# A nanobody against a Hymenobacter NIPSNAP domain-containing protein

The site on this Hymenobacter NIPSNAP domain-containing protein posed a mixed chemical problem. Its strands, helices and loop presented largely hydrophobic side chains among polar backbone groups, and a binder had to cover the former without burying the latter unpaired.

Target sequence, possibly one domain of the protein: MLAYSTFQTLSAAEQQAYVKTWGIFMVTRPVGSFIVDLYFLEAGYYCEVWRQLPSTSVAFLRPFTEQAGLYPYLALINLPQDMLA

Starting nanobody: QVQLQESGGGLVQAGGSLRLSCAASGYPISQLFNGWYRQAPGKEREFVAAIFSAGVTIYADSVKGRFTISRDNAKNTVYLQMNSLKPEDTAVYYCAAREKRGVPSAYWGQGTQVTVSS

In silico complex, binder last:
């Protein structure tokens, strides 16, 4: 398993291939015209794969290590007013 | 449709423990993102804990180190172990879920009351 610092040195194509092989899918979220798939990498980091709709081609990847990067996925459940309206 | 039913709430002394259960039906929990939320009287519903399909967990700062979320895929059930309970933990606790793929829809249980006396 590649360490986060090593993963960050990879090209976009290499990162995409690595995530396809070793990434553990967690969850999807829509963001505007993008569909975002979140993966966990067992060396202790995350990577988002951003795909542009309608083509579904990969636009970019967004790796991160901090759990704060997971907060947008919590907001899809925890919007305080949408269940109270 | 996913149906969620909480149980295990009640009255407990400060410093005590409770274990909440959330039984899911209509869909395997292995395909869900699961969370616990709570709402005290006069306050907004707040996040407590979540578990992703990969087994990654996240906690609100106010419960970190005291609460543990887990799940049992064979029983299709999500748990919240609550230790070292404080009066400020008093709330209705809600189990929530969404599918990990596709268009997200939130599913909510009816809630279970937890009351922590000082």
């Amino acid at each position: 398993m590649l360490a986060y610092s090593t993963f960050q040195t990879l090209s976009a194509a290499e990162q995409q291939a690595y995530v396809k092989t070793w990434g553990i899918f967690m969850v999807t979220r829509p963001v505007g015209s993008f569909i975002v798939d979140l993966y966990f990498l067992e060396a202790g980091y995350y990577c988002e794969v951003w795909r542009q709709l309608p083509s579904t081609s990969v636009a970019f990847l967004r790796p991160f290590t901090e759990q704060a990067g997971l907060y947008p996925y919590l907001a899809l459940i925890n919007l305080p007013q949408d269940m109270l309206a | 449709q996913v149906q969620l039913q909480e149980s295990g709430g009640g009255l407990v002394q400060a410093g005590g423990s409770l274990r909440l259960s959330c039984a899911a039906s209509g869909y395997p929990i292995s395909q869900l993102f699961n969370g616990w939320y709570r709402q005290a009287p006069g306050k907004e519903r707040e996040f407590v804990a979540a578990i992703f399909s990969a087994g990654v967990t996240i906690y609100a700062d106010s419960v970190k180190g005291r609460f543990t979320i887990s799940r049992d895929n064979a029983k299709n059930t999500v748990y919240l172990q609550m230790n070292s309970l404080k009066p400020e933990d008093t709330a209705v606790y809600y189990c929530a879920a969404r599918e990990k793929r596709g268009v997200p829809s939130a599913y909510w249980g009816q809630g279970t009351q937890v009351t922590v006396s000082s």

Nothing was measured: all structures and outcomes came from a structure prediction model. Residues are numbered sequentially along each chain, not by an antibody scheme. All substitutions were in the binder, and each candidate was built from and compared with the baseline, the best design up to that point.

Initially, the binder's CDR2 lay across target Met26, Phe40, Tyr46 and the helical stretch from Gln67 to Leu74. CDR3 ran along the strand from target Phe25 to Pro30, while CDR1 and the framework met target Leu74, Ile77 and Asn78.

## CDR2 and CDR3 at the target strand

The first candidate had proline in place of Ser53 and valine in place of Ile58, both in CDR2, and was predicted to be advantageous. Proline gave up serine's hydrogen bond to the backbone of target Met26. Valine kept target Gln67 but withdrew from Leu70, Tyr71 and Leu74, while binder Ala106 reached target Leu76. These mostly reduced contacts did not explain the gain. This became the baseline.

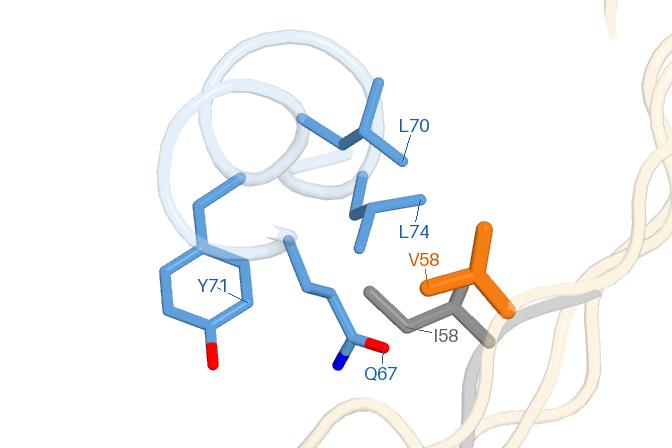
Valine in place of Ile58 beside target Gln67, Leu70, Tyr71 and Leu74, with the old side chain gray, the new one orange and target residues blue. Throughout, dashed lines are the polar contacts of just the one model drawn; some don't hold up in repeat predictions, and the text doesn't count them.

Isoleucine in place of Pro53, with glutamate in place of CDR3's Lys100, gave a predicted loss. Ile53 lay against target Phe25 and Met26, but Glu100 lost lysine's contact with target Val27 and its backbone pairing with Thr28. That broken pairing may have outweighed the added hydrophobic contact.

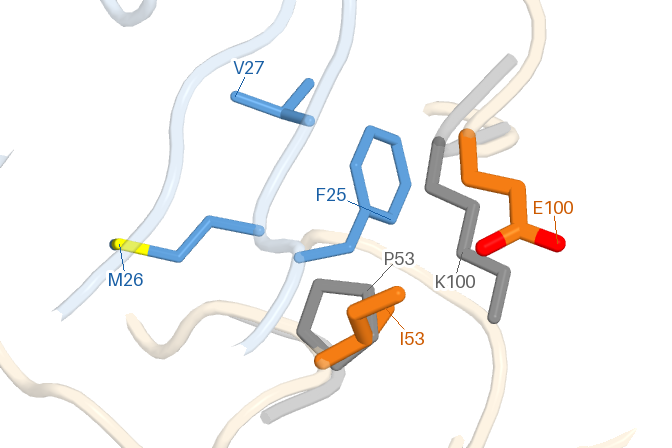
Glutamate in place of Lys100 and isoleucine in place of Pro53, near target Phe25, Met26 and Val27.

Valine in place of CDR1's Ile29 and arginine in place of Lys100 were together predicted to be beneficial. Position 29 had no steady target contact either way. Arg100 retained target Phe25 and the Thr28 pairing, exchanging Val27 for Met26. Binder Pro53 and Ala54 also settled onto target Met26, with Ala54 reaching Phe40, so closer packing there plausibly helped. Both substitutions entered the baseline.

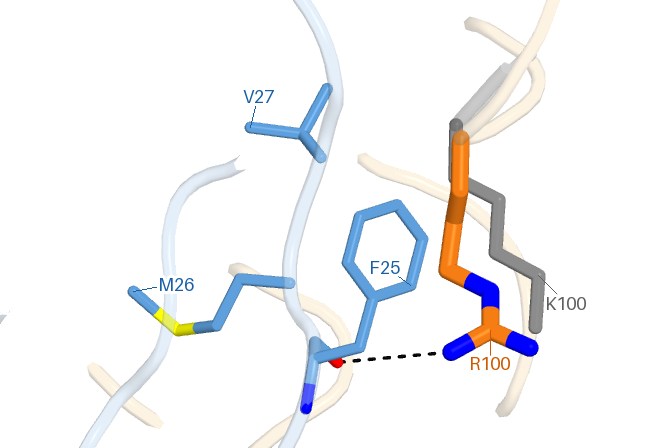
Arginine in place of Lys100, near target Phe25, Met26 and Val27.

In CDR3, aspartate in place of Gly102 and glycine in place of Pro104 were predicted to be neutral. Position 102 stayed clear of the target. Glycine lost proline's contacts with target Pro30 and Leu76, but binder Val103 moved onto Pro30, perhaps compensating. The baseline was unchanged.

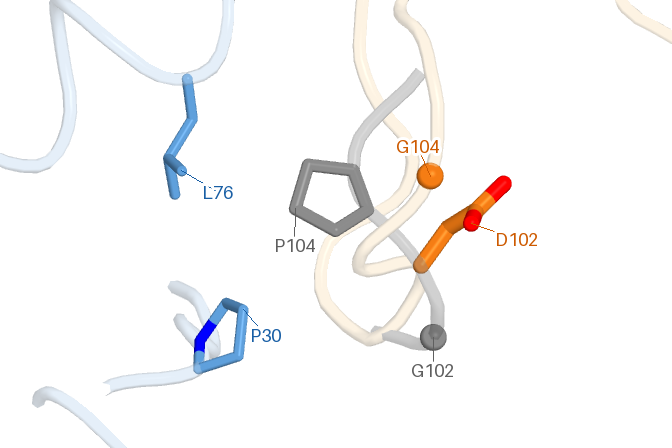
Glycine in place of Pro104 and aspartate in place of Gly102, with target Pro30 and Leu76.

## The patch around target Met26 and the flanking CDR3

Isoleucine in place of CDR2's Val56 and leucine in place of CDR3's Arg98 were predicted to be damaging. Ile56 covered target Met26, Phe40 and Tyr46, as valine had. Leu98 touched target Leu76 but could not reproduce arginine's side-chain hydrogen bond to the Thr28 backbone, a likely cost. Binder Arg100 also left target Met26.

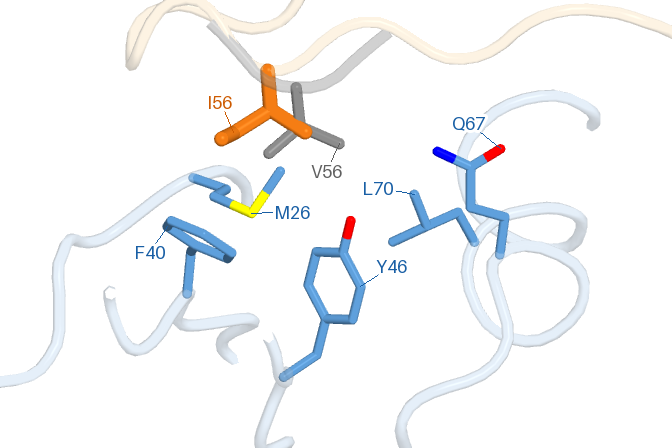
Isoleucine in place of Val56, among target Met26, Phe40, Tyr46, Gln67 and Leu70.

The next candidate repeated those two substitutions and added leucine in place of CDR3's Glu99, for another predicted loss. Leu99 only grazed target Val27, where glutamate had made no steady contact, and the hydrogen bond from position 98 was still missing. Binder Val58, Arg100 and Trp108 lost target Leu70, Met26 and Asn78, respectively.

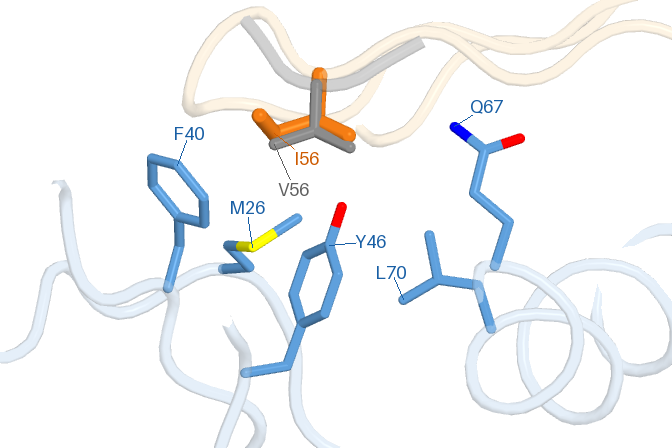
Isoleucine in place of Val56 in this candidate, with target Met26, Phe40, Tyr46, Gln67 and Leu70.

Phenylalanine in place of Ala54 and tryptophan in place of Val56 were predicted to be strongly deleterious. Phe54 left target Met26 and Phe40 for Ile24, and Trp56 kept only Phe40 and Tyr46. Binder Pro53 lost target Met26 too. The rings were probably too bulky to let CDR2 sit close.

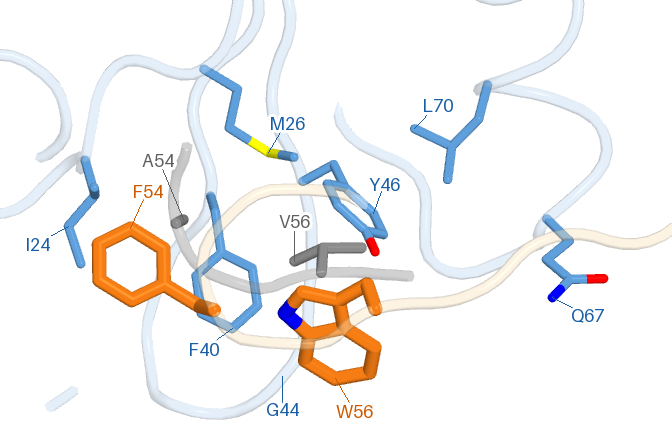
Tryptophan in place of Val56 and phenylalanine in place of Ala54, near target Ile24, Met26, Phe40 and Tyr46.

A predicted loss followed from glycine in place of Pro53 and leucine in place of Pro104. Gly53 merely brushed target Phe25 and Met26, binder Ala54 slipped off Met26, and Leu104 abandoned target Pro30 and Leu76. Removing the proline rings may have loosened both loops, although losing Pro104 had been tolerated in an earlier candidate.

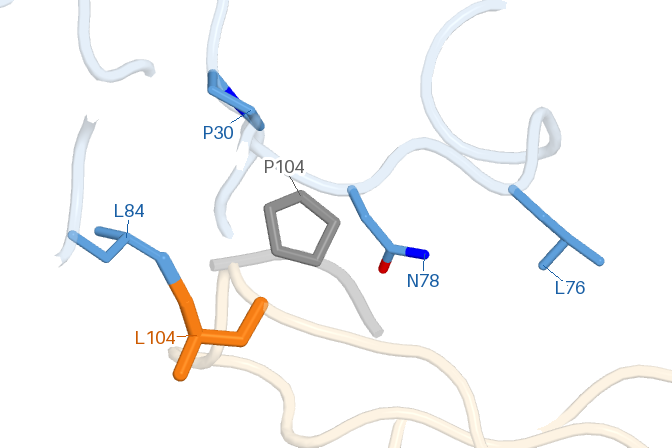
Leucine in place of Pro104, with target Pro30, Leu76, Asn78 and Leu84.

Lysine in place of Arg100, tyrosine in place of Arg101 and proline in place of Ala106, all in CDR3, were predicted to be damaging. The earlier contacts with target Phe25, Thr28 and Ile77 survived, and framework Arg45 and Tyr94 reached the target's Ile77 to Leu79 stretch. However, binder positions 53, 54 and 100 all lost target Met26, and binder Phe52 lost target Leu70. The framework additions apparently did not compensate.

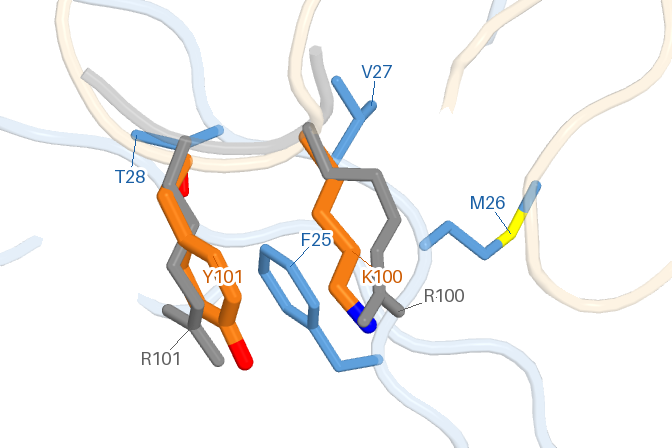
Lysine in place of Arg100 and tyrosine in place of Arg101, along target Phe25 to Thr28.

Tryptophan in place of Ala54, with aspartate in place of Ala106, produced a large predicted loss. The binder could not be placed reliably, so no new contacts could be read. The alanines had faced target Met26, Phe40 and Ile77, where a large ring or a charge might fit poorly.

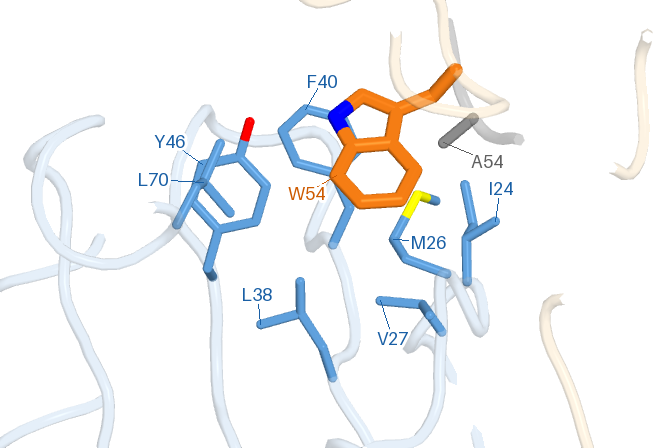
Tryptophan in place of Ala54, with target residues including Ile24, Met26, Leu38 and Phe40.

## Where the loops met the target's helices and strands

Tyrosine in place of CDR1's Phe33 and isoleucine in place of Pro53 were predicted to be highly damaging. Tyr33 kept target Leu74 but lost Ile77, perhaps because its hydroxyl suited these nonpolar neighbors poorly. Ile53 still met target Met26, yet binder Phe52, Ala54 and Trp108 lost target Leu70, Met26 and Asn78, respectively.

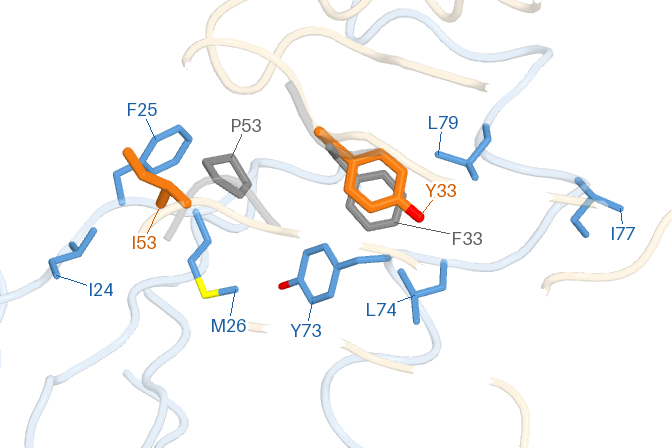
Tyrosine in place of Phe33 and isoleucine in place of Pro53, with target residues including Met26, Tyr73, Leu74 and Ile77.

Aspartate in place of Pro53 and tyrosine in place of both Ala54 and Arg100 were predicted to be deleterious. Asp53 came away from the target, and Tyr54 shifted to target Ile24, as phenylalanine had. Tyr100 kept the Thr28 pairing but traded target Phe25 and Met26 for Val27. Binder Phe52 also lost target Leu70 and Tyr73, suggesting that CDR2 was less well seated.

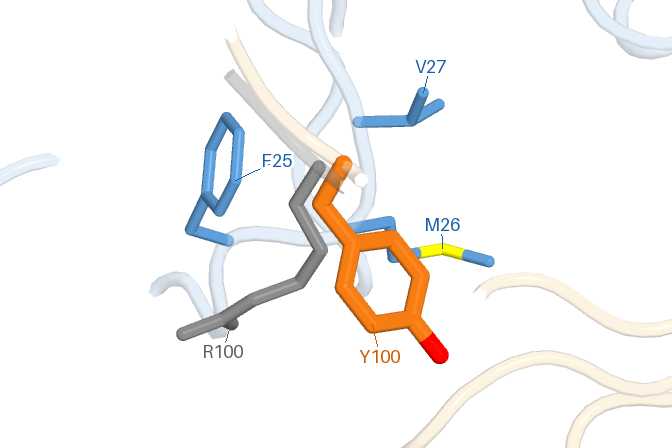
Tyrosine in place of Arg100, near target Phe25, Met26 and Val27.

For proline in place of Val56 and valine in place of Ala106, the predicted loss was large. Pro56 held target Met26 and Phe40 but no longer reached Tyr46, and Val106 lost target Ile77. Both replacements were hydrophobic, so shape or backbone constraint seemed the likelier problem.

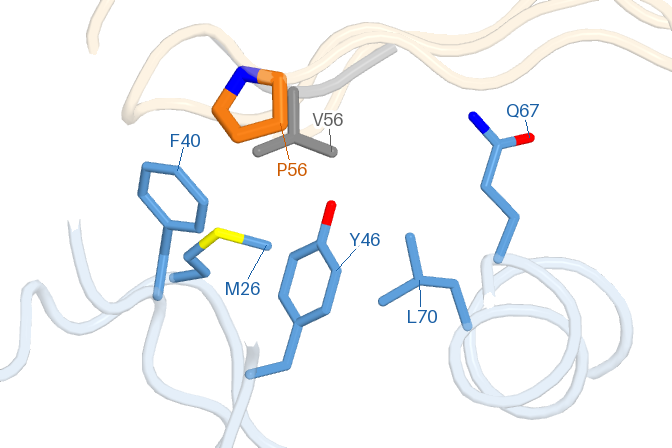
Proline in place of Val56, among target Met26, Phe40, Tyr46, Gln67 and Leu70.

Asparagine in place of Val58, isoleucine in place of Arg100 and valine in place of Pro104 were predicted to be severely damaging. No dependable binding arrangement emerged. The original residues had met the target at Leu70, along the strand and at Leu76, and the cause could not be localized.

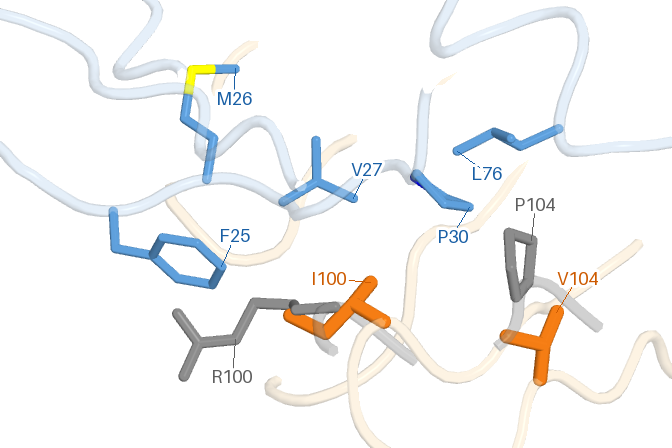
Isoleucine in place of Arg100 and valine in place of Pro104, with target Phe25, Met26, Val27, Pro30 and Leu76.

## CDR3 at the target loop, and the surrounding contacts

Leucine in place of Pro104 and threonine in place of Ala106 brought a predicted loss. The binder shifted on the target. Leu104 again lost target Pro30 and Leu76, Thr106 left Ile77 and only skimmed Ala75, and binder Trp108 lost target Asn78. Larger side chains here may have kept CDR3 from the target loop.

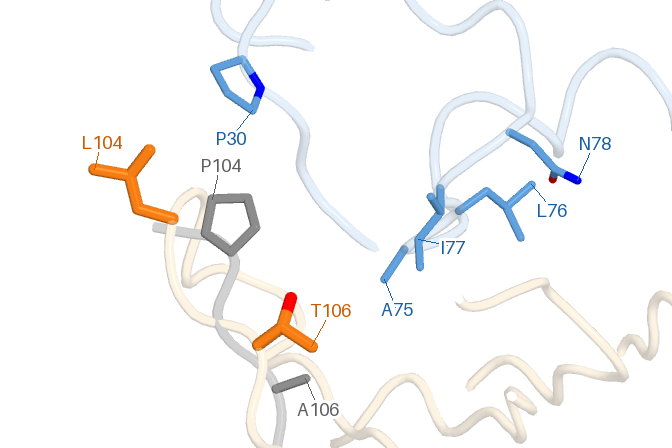
Leucine in place of Pro104 and threonine in place of Ala106, near target Pro30 and Ala75 to Asn78.

Methionine in place of Phe33, aspartate in place of Val58 and asparagine in place of Arg100 were predicted to be strongly deleterious. Met33 kept target Leu74 and traded Ile77 for Tyr73. Asp58 added target Gln67 but put a charge against Leu70, probably unfavorably. Asn100 preserved the Thr28 pairing, yet it left target Met26, as did binder Pro53 and Ala54.

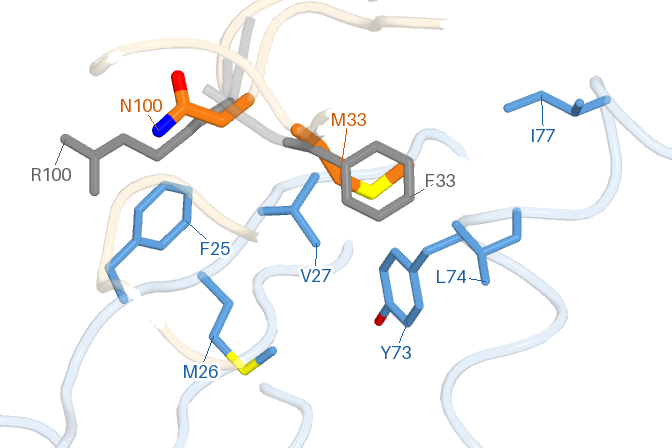
Asparagine in place of Arg100 and methionine in place of Phe33, with target Phe25 to Val27, Tyr73, Leu74 and Ile77.

Isoleucine in place of Val56, leucine in place of Glu99 and isoleucine in place of CDR3's Ser105 gave a predicted gain. Ile56 kept valine's partners, and Leu99 made no steady contact. Ile105 reached target Leu79, whereas serine had been free, and the backbones of binder Pro104 and Ala106 paired with target Ile77. Binder Arg100 exchanged its packing on target Met26 for a hydrogen bond to that residue's backbone.

The new attachment to the target loop plausibly explained the gain, though no substitution was tested alone. Ile56 and Leu99 had appeared in losing candidates, which pointed to the removal of Arg98 as the trouble there. This candidate became the baseline.

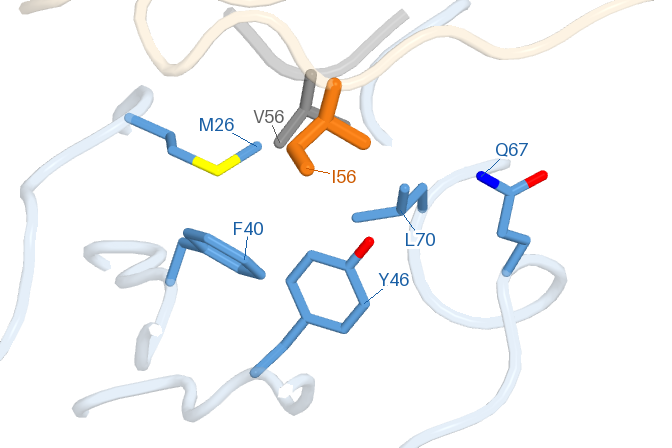
Isoleucine in place of Val56, shown with target Met26, Phe40, Tyr46, Gln67 and Leu70.

Serine in place of both Gln31 in CDR1 and Gly55 in CDR2 was predicted to be highly damaging. Neither position steadily touched the target before or after, yet the binder shifted. Its Phe52 gained target Leu74, while Ala54 lost target Met26, Val58 lost Leu70 and Arg100 lost a hydrogen bond to the Phe25 backbone. The effect was presumably indirect, perhaps because the CDR2 turn needed glycine's backbone freedom.

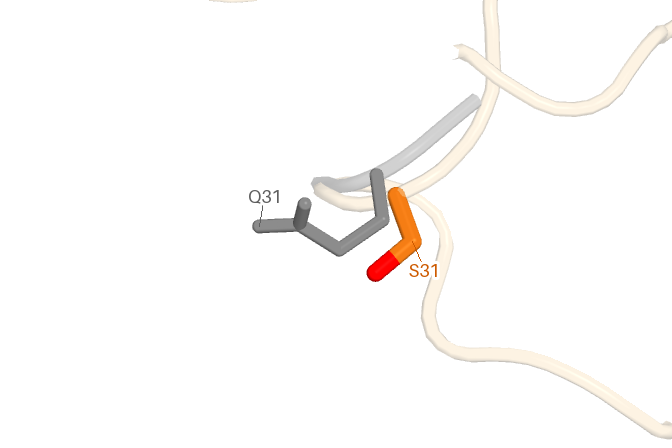
Serine in place of Gln31, with the old binder laid onto the new pose and no target residue close enough to draw.

Valine in place of CDR2's Phe52, glutamate in place of Ala54 and tyrosine in place of Arg101 led to a large predicted loss. The binder's position became uncertain. Phe52 had spanned target Met26, Val27, Leu70 and Tyr73, with Ala54 on Met26 and Arg101 on Phe25. Shrinking that ring and adding a nearby charge could each have contributed.

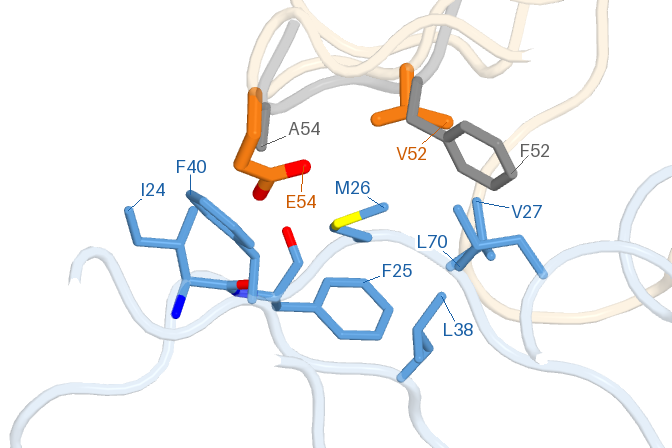
Valine in place of Phe52 and glutamate in place of Ala54, laid onto the earlier design's pose near target Met26, Val27, Phe40 and Leu70.

## The resulting interface

The best design carried Val29, Pro53, Ile56, Val58, Leu99, Arg100 and Ile105. It showed a large predicted gain over the start, with a confidently modelled interface.

Final nanobody: QVQLQESGGGLVQAGGSLRLSCAASGYPVSQLFNGWYRQAPGKEREFVAAIFPAGITVYADSVKGRFTISRDNAKNTVYLQMNSLKPEDTAVYYCAARLRRGVPIAYWGQGTQVTVSS

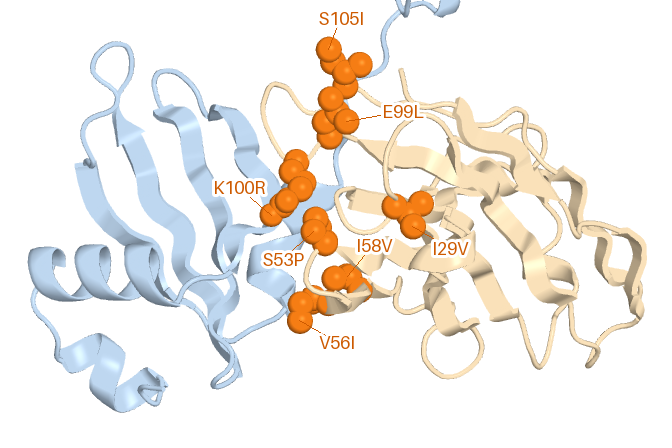
The final complex, with the target pale blue, the binder pale orange and side chains that differ from the start as orange spheres.

The predictions favored a compact, nonpolar CDR2 around target Met26: aromatic Phe52 bridging to the helix, proline at 53, alanine at 54, valine or isoleucine at 56, and valine at 58. Binder Phe33, Tyr37 and Phe47 covered target Leu74.

In CDR3, they favored arginines at 98 and 100, hydrogen bonding to the target backbone at Phe25, Met26 and Thr28. Binder Pro104 and the small Ala106 paired their backbones with target Ile77, flanking a hydrophobic Ile105 on Leu79.

Because substitutions came in groups, the individual warnings remained inferences. The predictions disfavored bulky rings at 54 or 56, acidic residues against the hydrophobic patches, polar residues at 58, larger residues at 106, and replacing Phe33, Arg98 or possibly Gly55.